Q: The target is a two-component hybrid sensor and regulator from Sandaracinus amylolyticus, possibly just one domain of it: MDVVIVDDHDDTREVAAEVLRLQGFAVRDFARAEDALDAMESEPPRAAIIDLTLGAMSGEDLARKLRSTGTADHVALVAMTGHTSARENEERLWDCVLIKPVDPFDLARTLRDIVAQK

The starting design is a 70-residue minibinder: SERIRQELEFVRRIIHIFRLLKRQLRRAIRETDDPEKRAEWRRQIRQKSYAIGELEELEREYEEELRRAQ

The predicted pose of the binder on its target:
């Protein structure tokens, strides 16, 4: 399964990428939303895991851009956040919202379940 | 000798993953005041540290076996 991870914290991004690769995923990881957007528009993944607390471009802005262009029609969008707020999915941007810290070994099963629903 | 090399690479990869997990948990602890979550995450860090120590010993044993096989 081809997956994109977007998180500006090296520790979170690297451990998720390494564990997913160990479990057979093809992972592209990005520290910056702009770089991830360019990559996903060029080659859409099956799923994208996006941290909401990115630097200049928020994870919500990235998701909105993907949804608006139709790029995300077949992409499962998964948010990672420090805590749940009522506003995080008001626009129905996300197929799933995960609360950090996310156990990267559980993440693979979650991705397979979400992708199977789409 | 090829099998030992593959096993050594796998052990090193697991050590690396456990070190990354510890860093992720330390940051999560710094970012929360919930004492129950902090205590649980500290316990997980201690478990990973113990496991790393055991894996590092195994790593050294494989390294010695490769050196003797050359």
């Amino acid at each position: 399964m081809d997956v994109v991870i977007v998180d500006d914290h090296d520790d979170t991004r690297e451990v998720a990428a390494e564990v997913l690769r160990l479990q057979g995923f093809a992972v592209r990881d990005f520290a910056r939303a702009e770089d991830a957007l360019d990559a996903m528009e060029s080659e859409p993944p099956r799923a994208a895991i996006i941290d909401l607390t990115l630097g200049a471009m928020s994870g919500e802005d990235l998701a909105r851009k993907l949804r608006s262009t139709g790029t995300a029609d077949h992409v499962a969008l998964v948010a990672m956040t420090g805590h749940t707020s009522a506003r995080e999915n008001e626009e129905r941007l996300w197929d799933c919202v995960l609360i950090k810290p996310v156990d990267p070994f559980d993440l693979a099963r979650t991705l397979r379940d979400i992708v199977a629903q789409k | 000798s090829e099998r030992i090399r593959q096993e050594l690479e796998f052990v090193r990869r697991i050590i690396h993953i456990f070190r990354l997990l510890k860093r992720q948990l330390r940051r999560a602890i710094r970012e929360t005041d919930d004492p129950e979550k902090r205590a649980e995450w500290r316990r997980q860090i201690r478990q990973k540290s113990y496991a790393i120590g055991e894996l590092e010993e195994l790593e050294r044993e494989y390294e010695e076996e490769l050196r003797r096989a050359q």

How does it sit?

A: Its first helix lies across the target's helical residues Asp11 to Leu22 and the loop around Pro101. Binder Phe10, Ile17, Leu20 and Leu21 supply hydrophobic packing, while Arg13, Arg23 and Arg27 pair with target Glu18, Glu14 and Asp11, respectively. Binder Gln24, Ala28 and the second helix's Trp41 gather around target Pro101.

These structures, and all verdicts on whether binding rises, falls or holds, come from computation rather than measurement. Each round is compared with the parent, the best design so far.

Q: What does H16F do?

A: It is predicted to diminish binding sharply. Binder His16 only grazes target Glu18, and the variant has no reliable placement. A larger, nonpolar ring may suit this acidic edge poorly, but so faint a contact does not explain the size of the loss.

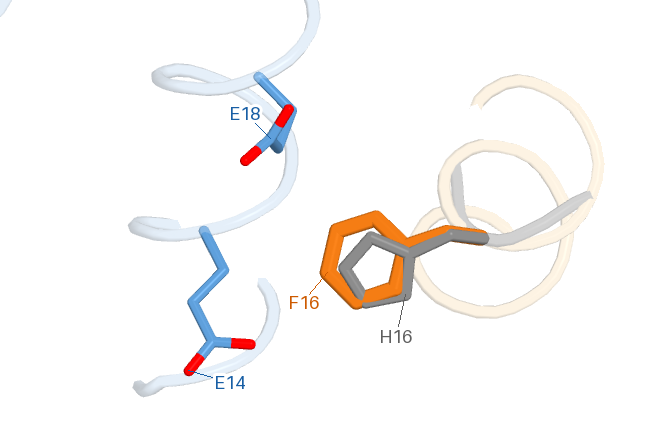
H16F laid onto the parent's pose near target Glu14 and Glu18, with the old side chain gray, the new one orange and target residues blue. In every panel, a dashed line is a polar contact in that particular model; the text goes by what most predictions agree on, which may be fewer bonds.

Q: And R13I?

A: The variant ranks worse. Binder Arg13 forms a salt bridge with target Glu18 and rests against Leu22. Isoleucine is shorter and uncharged, so it cannot keep that bridge, and where this variant sits is uncertain.

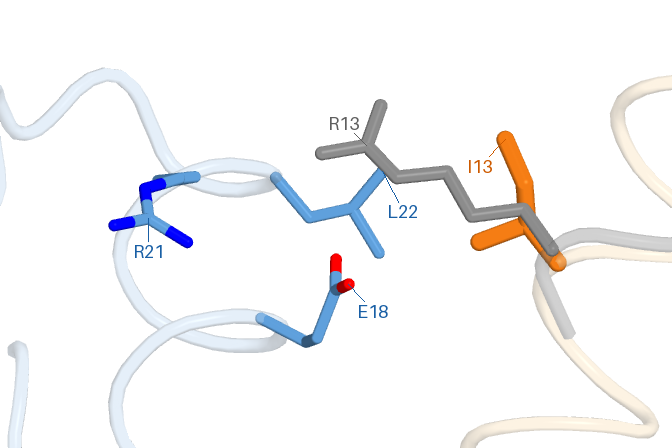
R13I with target Glu18, Arg21 and Leu22.

Q: How does R23Q fare?

A: It is less likely to bind, by the model. Binder Arg23 pairs with target Glu14, whereas the glutamine variant has no dependable pose. Glutamine is polar but neutral, so the missing charge is a plausible cause.

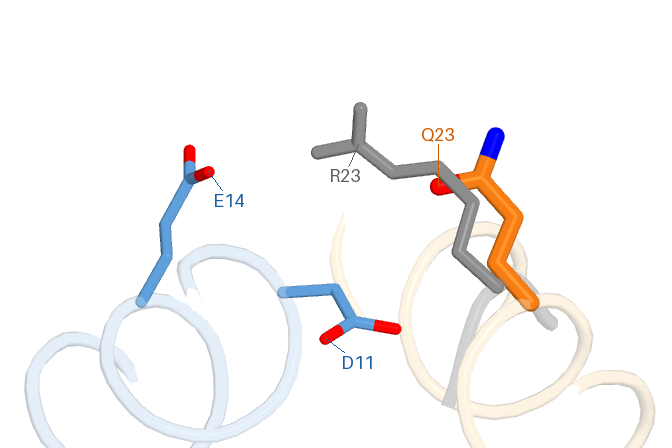
R23Q beside target Asp11 and Glu14.

Q: What about R27K?

A: A large predicted loss. Binder Arg27 touches target His9, forms a salt bridge with Asp11 and hydrogen-bonds to Thr12, despite the like charge of target Lys100 nearby. The lysine variant cannot be placed with confidence. It keeps the charge, but perhaps misses arginine's broad guanidinium group, which can serve several partners at once.

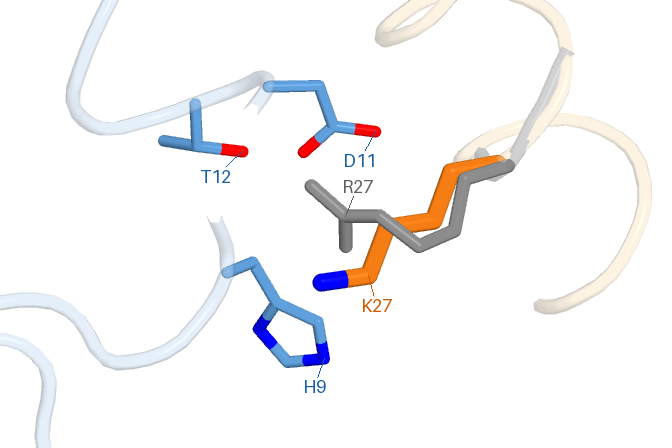
R27K overlaid on the parent's pose, with target His9, Asp11 and Thr12.

Q: And R27L at the same position?

A: The predicted effect is strongly negative. Leucine offers neither a charge for target Asp11 nor a hydrogen bond for Thr12, and no convincing pose emerges. This polar patch seems to need more than packing.

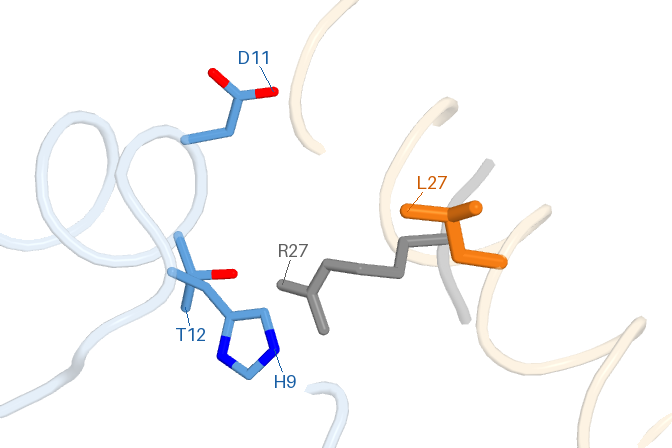
R27L near target His9, Asp11 and Thr12.

Q: What happens with R13Y?

A: It ranks far worse. Tyrosine could in principle lie against target Leu22, but it cannot replace the salt bridge to Glu18, and the complex is left unresolved. As with isoleucine, the loss of a flexible, charged side chain may be responsible.

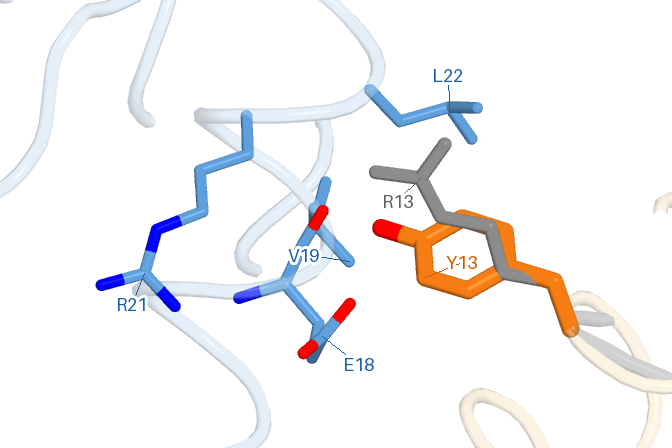
R13Y superimposed on the parent's pose, with target Glu18, Val19, Arg21 and Leu22.

Q: How does Q24L compare?

A: By the model, it is much less likely to bind. Binder Gln24 leans on target Pro101, while the leucine variant finds no trustworthy placement. Leucine might be expected to suit a proline, so that contact alone does not explain the result; its branched shape may fit poorly.

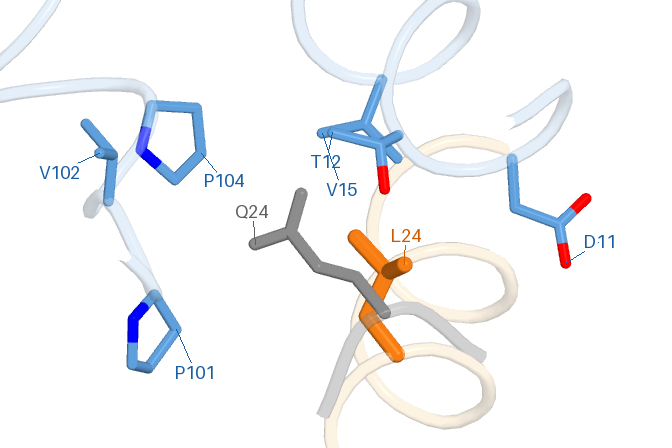
Q24L among target Asp11, Thr12, Val15 and Pro101.

Q: What does A28H do?

A: It is predicted to boost binding, and becomes the parent. Binder Ala28 rests on target Pro101, yet His28 only brushes it. The gains lie elsewhere: binder Leu20 reaches target Glu18, and Gln24 meets Asp11 and hydrogen-bonds to Thr12. Histidine may therefore act by shifting how the helix sits. Binder Arg13 loses its salt bridge to target Glu18, so that pairing appears dispensable in this arrangement.

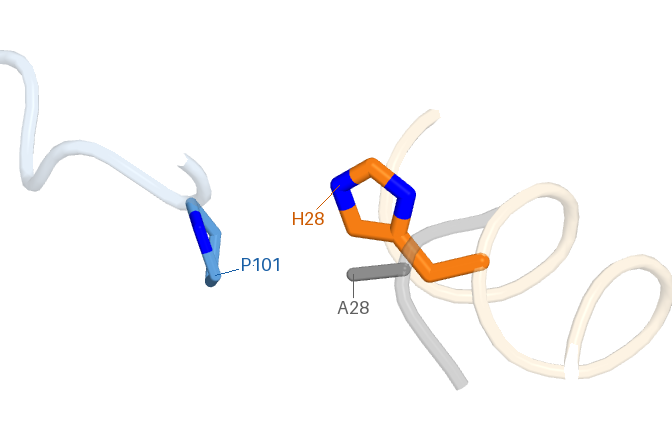
A28H next to target Pro101.

Q: And L21W?

A: This is a predicted gain, and it is carried forward with His28. Binder Leu21 contacts target Val15 and Pro104; tryptophan keeps those and extends to Asp103 and Phe105. Its broad ring probably covers this largely hydrophobic patch more fully. Binder His28 also settles against target Pro101, while Ile17 gives up a contact with target Phe105.

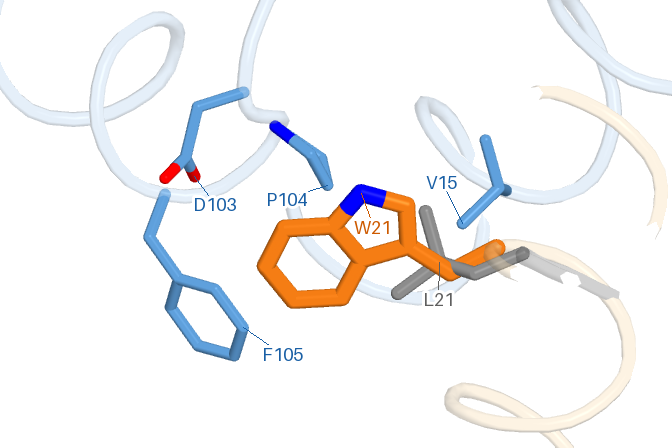
L21W with target Val15, Asp103, Pro104 and Phe105.

Q: How does R27K fare on this parent?

A: It again ranks far worse. Binder Arg27 now lies against target Asp11 as well as pairing with it, and retains its contacts with His9 and Thr12. With lysine the pose is uncertain, reinforcing the inference that charge alone is insufficient.

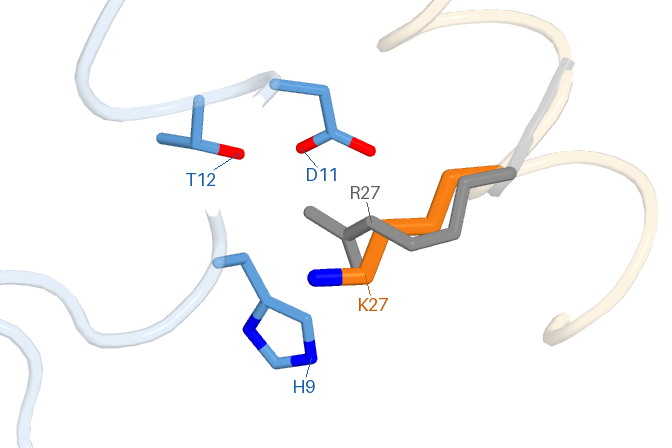
R27K laid onto the parent's pose beside target His9, Asp11 and Thr12.

Q: What comes of Q24S?

A: A predicted loss. Serine preserves binder Gln24's hydrogen bond to target Thr12 and its contact with Asp11, but no longer packs against Thr12. The shorter side chain probably leaves space unfilled.

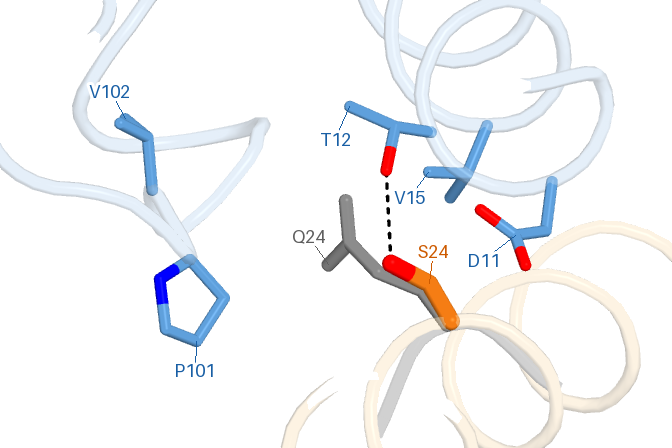
Q24S near target Asp11, Thr12, Val15 and Pro101.

Q: And Q24M?

A: The predicted effect is positive, and Met24 joins the parent. It gives up glutamine's hydrogen bond to target Thr12, but stays against Asp11 and Thr12 while reaching Val15 and Pro101. A flexible, nonpolar chain spanning the target's helix and loop seems worth more than that bond.

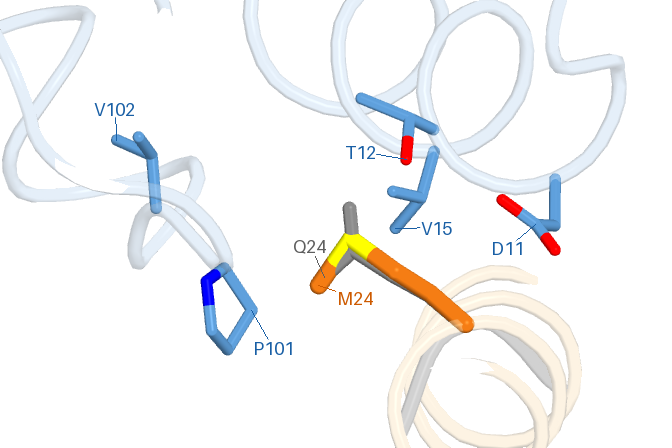
Q24M with target Asp11, Thr12, Val15 and Pro101.

Q: What about M24L?

A: That is predicted to diminish binding greatly. Leucine retains target Asp11 and Thr12 but loses Val15 and Pro101. Binder Arg23 also comes away from target Asp11, and Leu25 from Pro101, although Arg27 moves clear of target Lys100. Taken with the other substitutions here, this suggests that a long side chain, unbranched near the backbone, matters more than hydrophobicity alone.

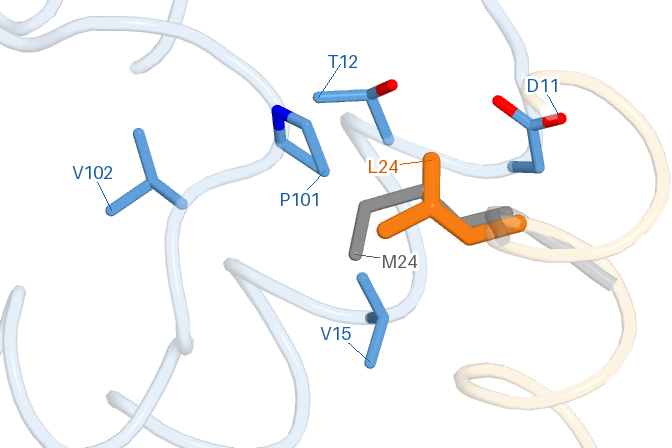
M24L beside target Asp11, Thr12, Val15 and Pro101.

Q: How does W21K do?

A: It ranks far below the parent. Binder Trp21, which in this parent covers target Asp103, Pro104 and Phe105, gives way to a thin, charged chain, and no reliable pose results. Any attraction to Asp103 apparently fails to make up for the ring.

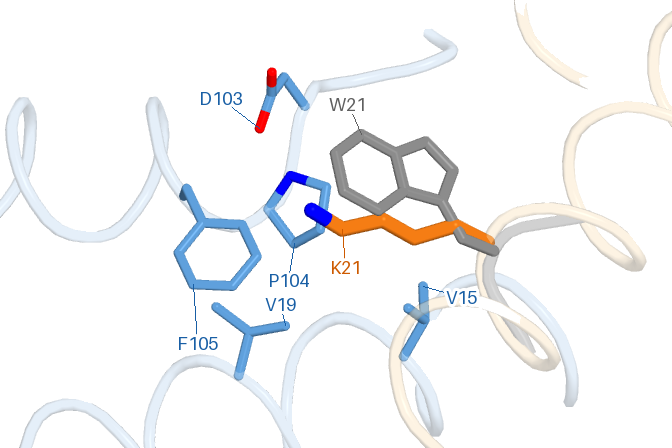
W21K overlaid on the parent's pose, with target Val15, Asp103, Pro104 and Phe105.

Q: And H28R?

A: The model makes it much less likely to bind. Binder His28 sits against target Pro101, whereas arginine merely skims Pro101 and Thr12. Binder His16 loses target Glu18, and Leu20 loses both Val15 and Glu18. A long, positive side chain near target Lys100 may unsettle the helix.

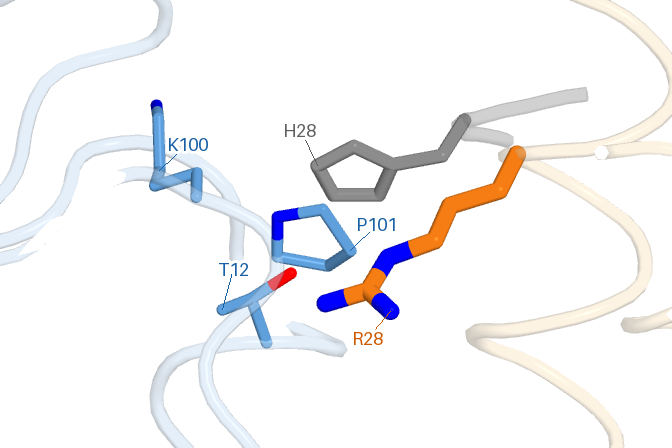
H28R near target Thr12, Lys100 and Pro101.

Q: What is the effect of W21V?

A: A large predicted loss. Valine reaches only target Val15, leaving the patch from Asp103 to Phe105. Binder Met24 and Leu25 also lose target Pro101. Binder Arg27 gains a hydrogen bond to target His9 and moves away from Lys100, but that seems poor compensation for so small a side chain.

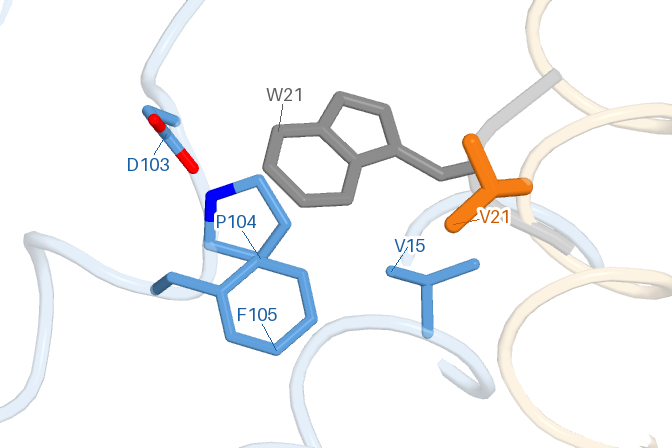
W21V with target Val15, Asp103, Pro104 and Phe105.

Q: How about L20D?

A: Its predicted effect is strongly negative. Binder Leu20 lies across target Glu14, Val15 and Glu18, and the aspartate variant cannot be placed reliably. The substitution removes a hydrophobic partner for Val15 and would put a negative charge between glutamates, probably causing repulsion.

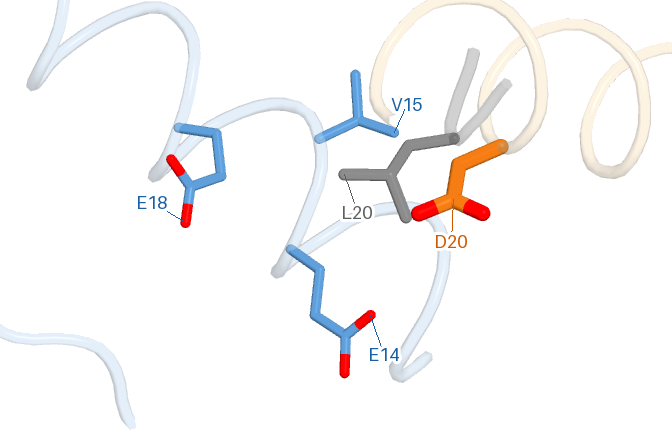
L20D among target Glu14, Val15 and Glu18.

Q: What does H28S do?

A: It ranks worse. Serine still touches target Pro101, as histidine does, but binder Arg27 loses its packing against target Asp11 and its hydrogen bond to Thr12, while drawing away from Lys100. This again suggests that position 28 influences how its neighbors sit.

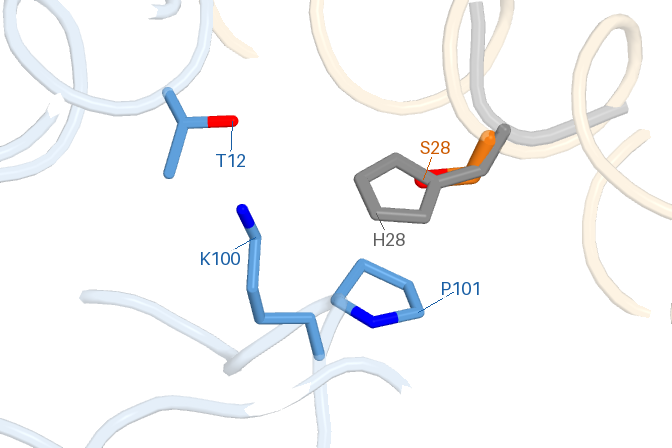
H28S beside target Thr12, Lys100 and Pro101.

Q: And the reversion W21L?

A: It is predicted to diminish binding substantially. Leucine contacts target Val15 and Pro104 but misses Asp103 and Phe105. Binder Met24 loses target Val15 and Pro101, and Arg23 loses Asp11, though Arg27 gains a hydrogen bond to His9. Tryptophan thus appears to support the surrounding packing as well as its own.

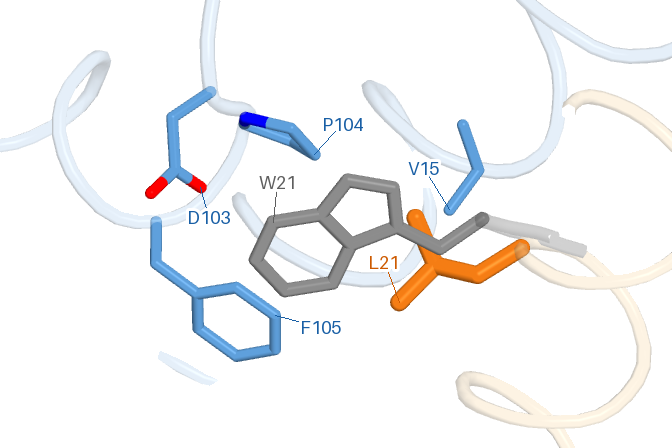
W21L with target Val15, Asp103, Pro104 and Phe105.

Q: Which design is best overall?

A: The one carrying A28H, L21W and Q24M, which ranks far better than the start and has a confidently predicted interface: SERIRQELEFVRRIIHIFRLWKRMLRRHIRETDDPEKRAEWRRQIRQKSYAIGELEELEREYEEELRRAQ

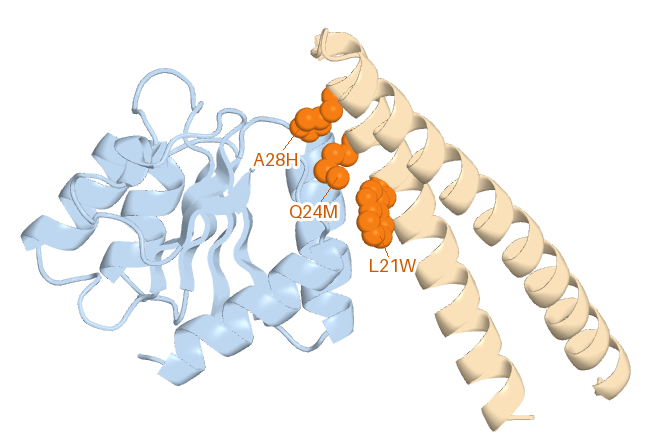
The whole final complex, with the target pale blue, the binder pale orange and side chains that differ from the start as orange spheres.

Q: What does this target want from a binder?

A: The predictions favor a helix with a hydrophobic center and arginines facing the target's acidic residues. At binder position 21 they favor a broad aromatic ring over target Asp103, Pro104 and Phe105. Position 24 suits a long, flexible, nonpolar chain linking target Val15 and Pro101, and Leu20 covers Val15 between the glutamates. Histidine is the preferred residue of those tried at 28, beside target Pro101, perhaps for how it seats the helix.

Binder Arg27 is favored for target Asp11 and Thr12, and Arg23 for Glu14. Arg13 and His16 also rank above their replacements, though these were tried only on the starting design, and Arg13 ends up simply resting on target Leu22. Binder Phe10, Ile17, Leu25 and Trp41 add packing but were never varied.

The predictions disfavor lysine or leucine at binder position 27, neutral replacements for Arg13 or Arg23, phenylalanine at 16, a negative charge at 20, smaller or charged side chains at 21, leucine or serine at 24, and arginine or serine at 28.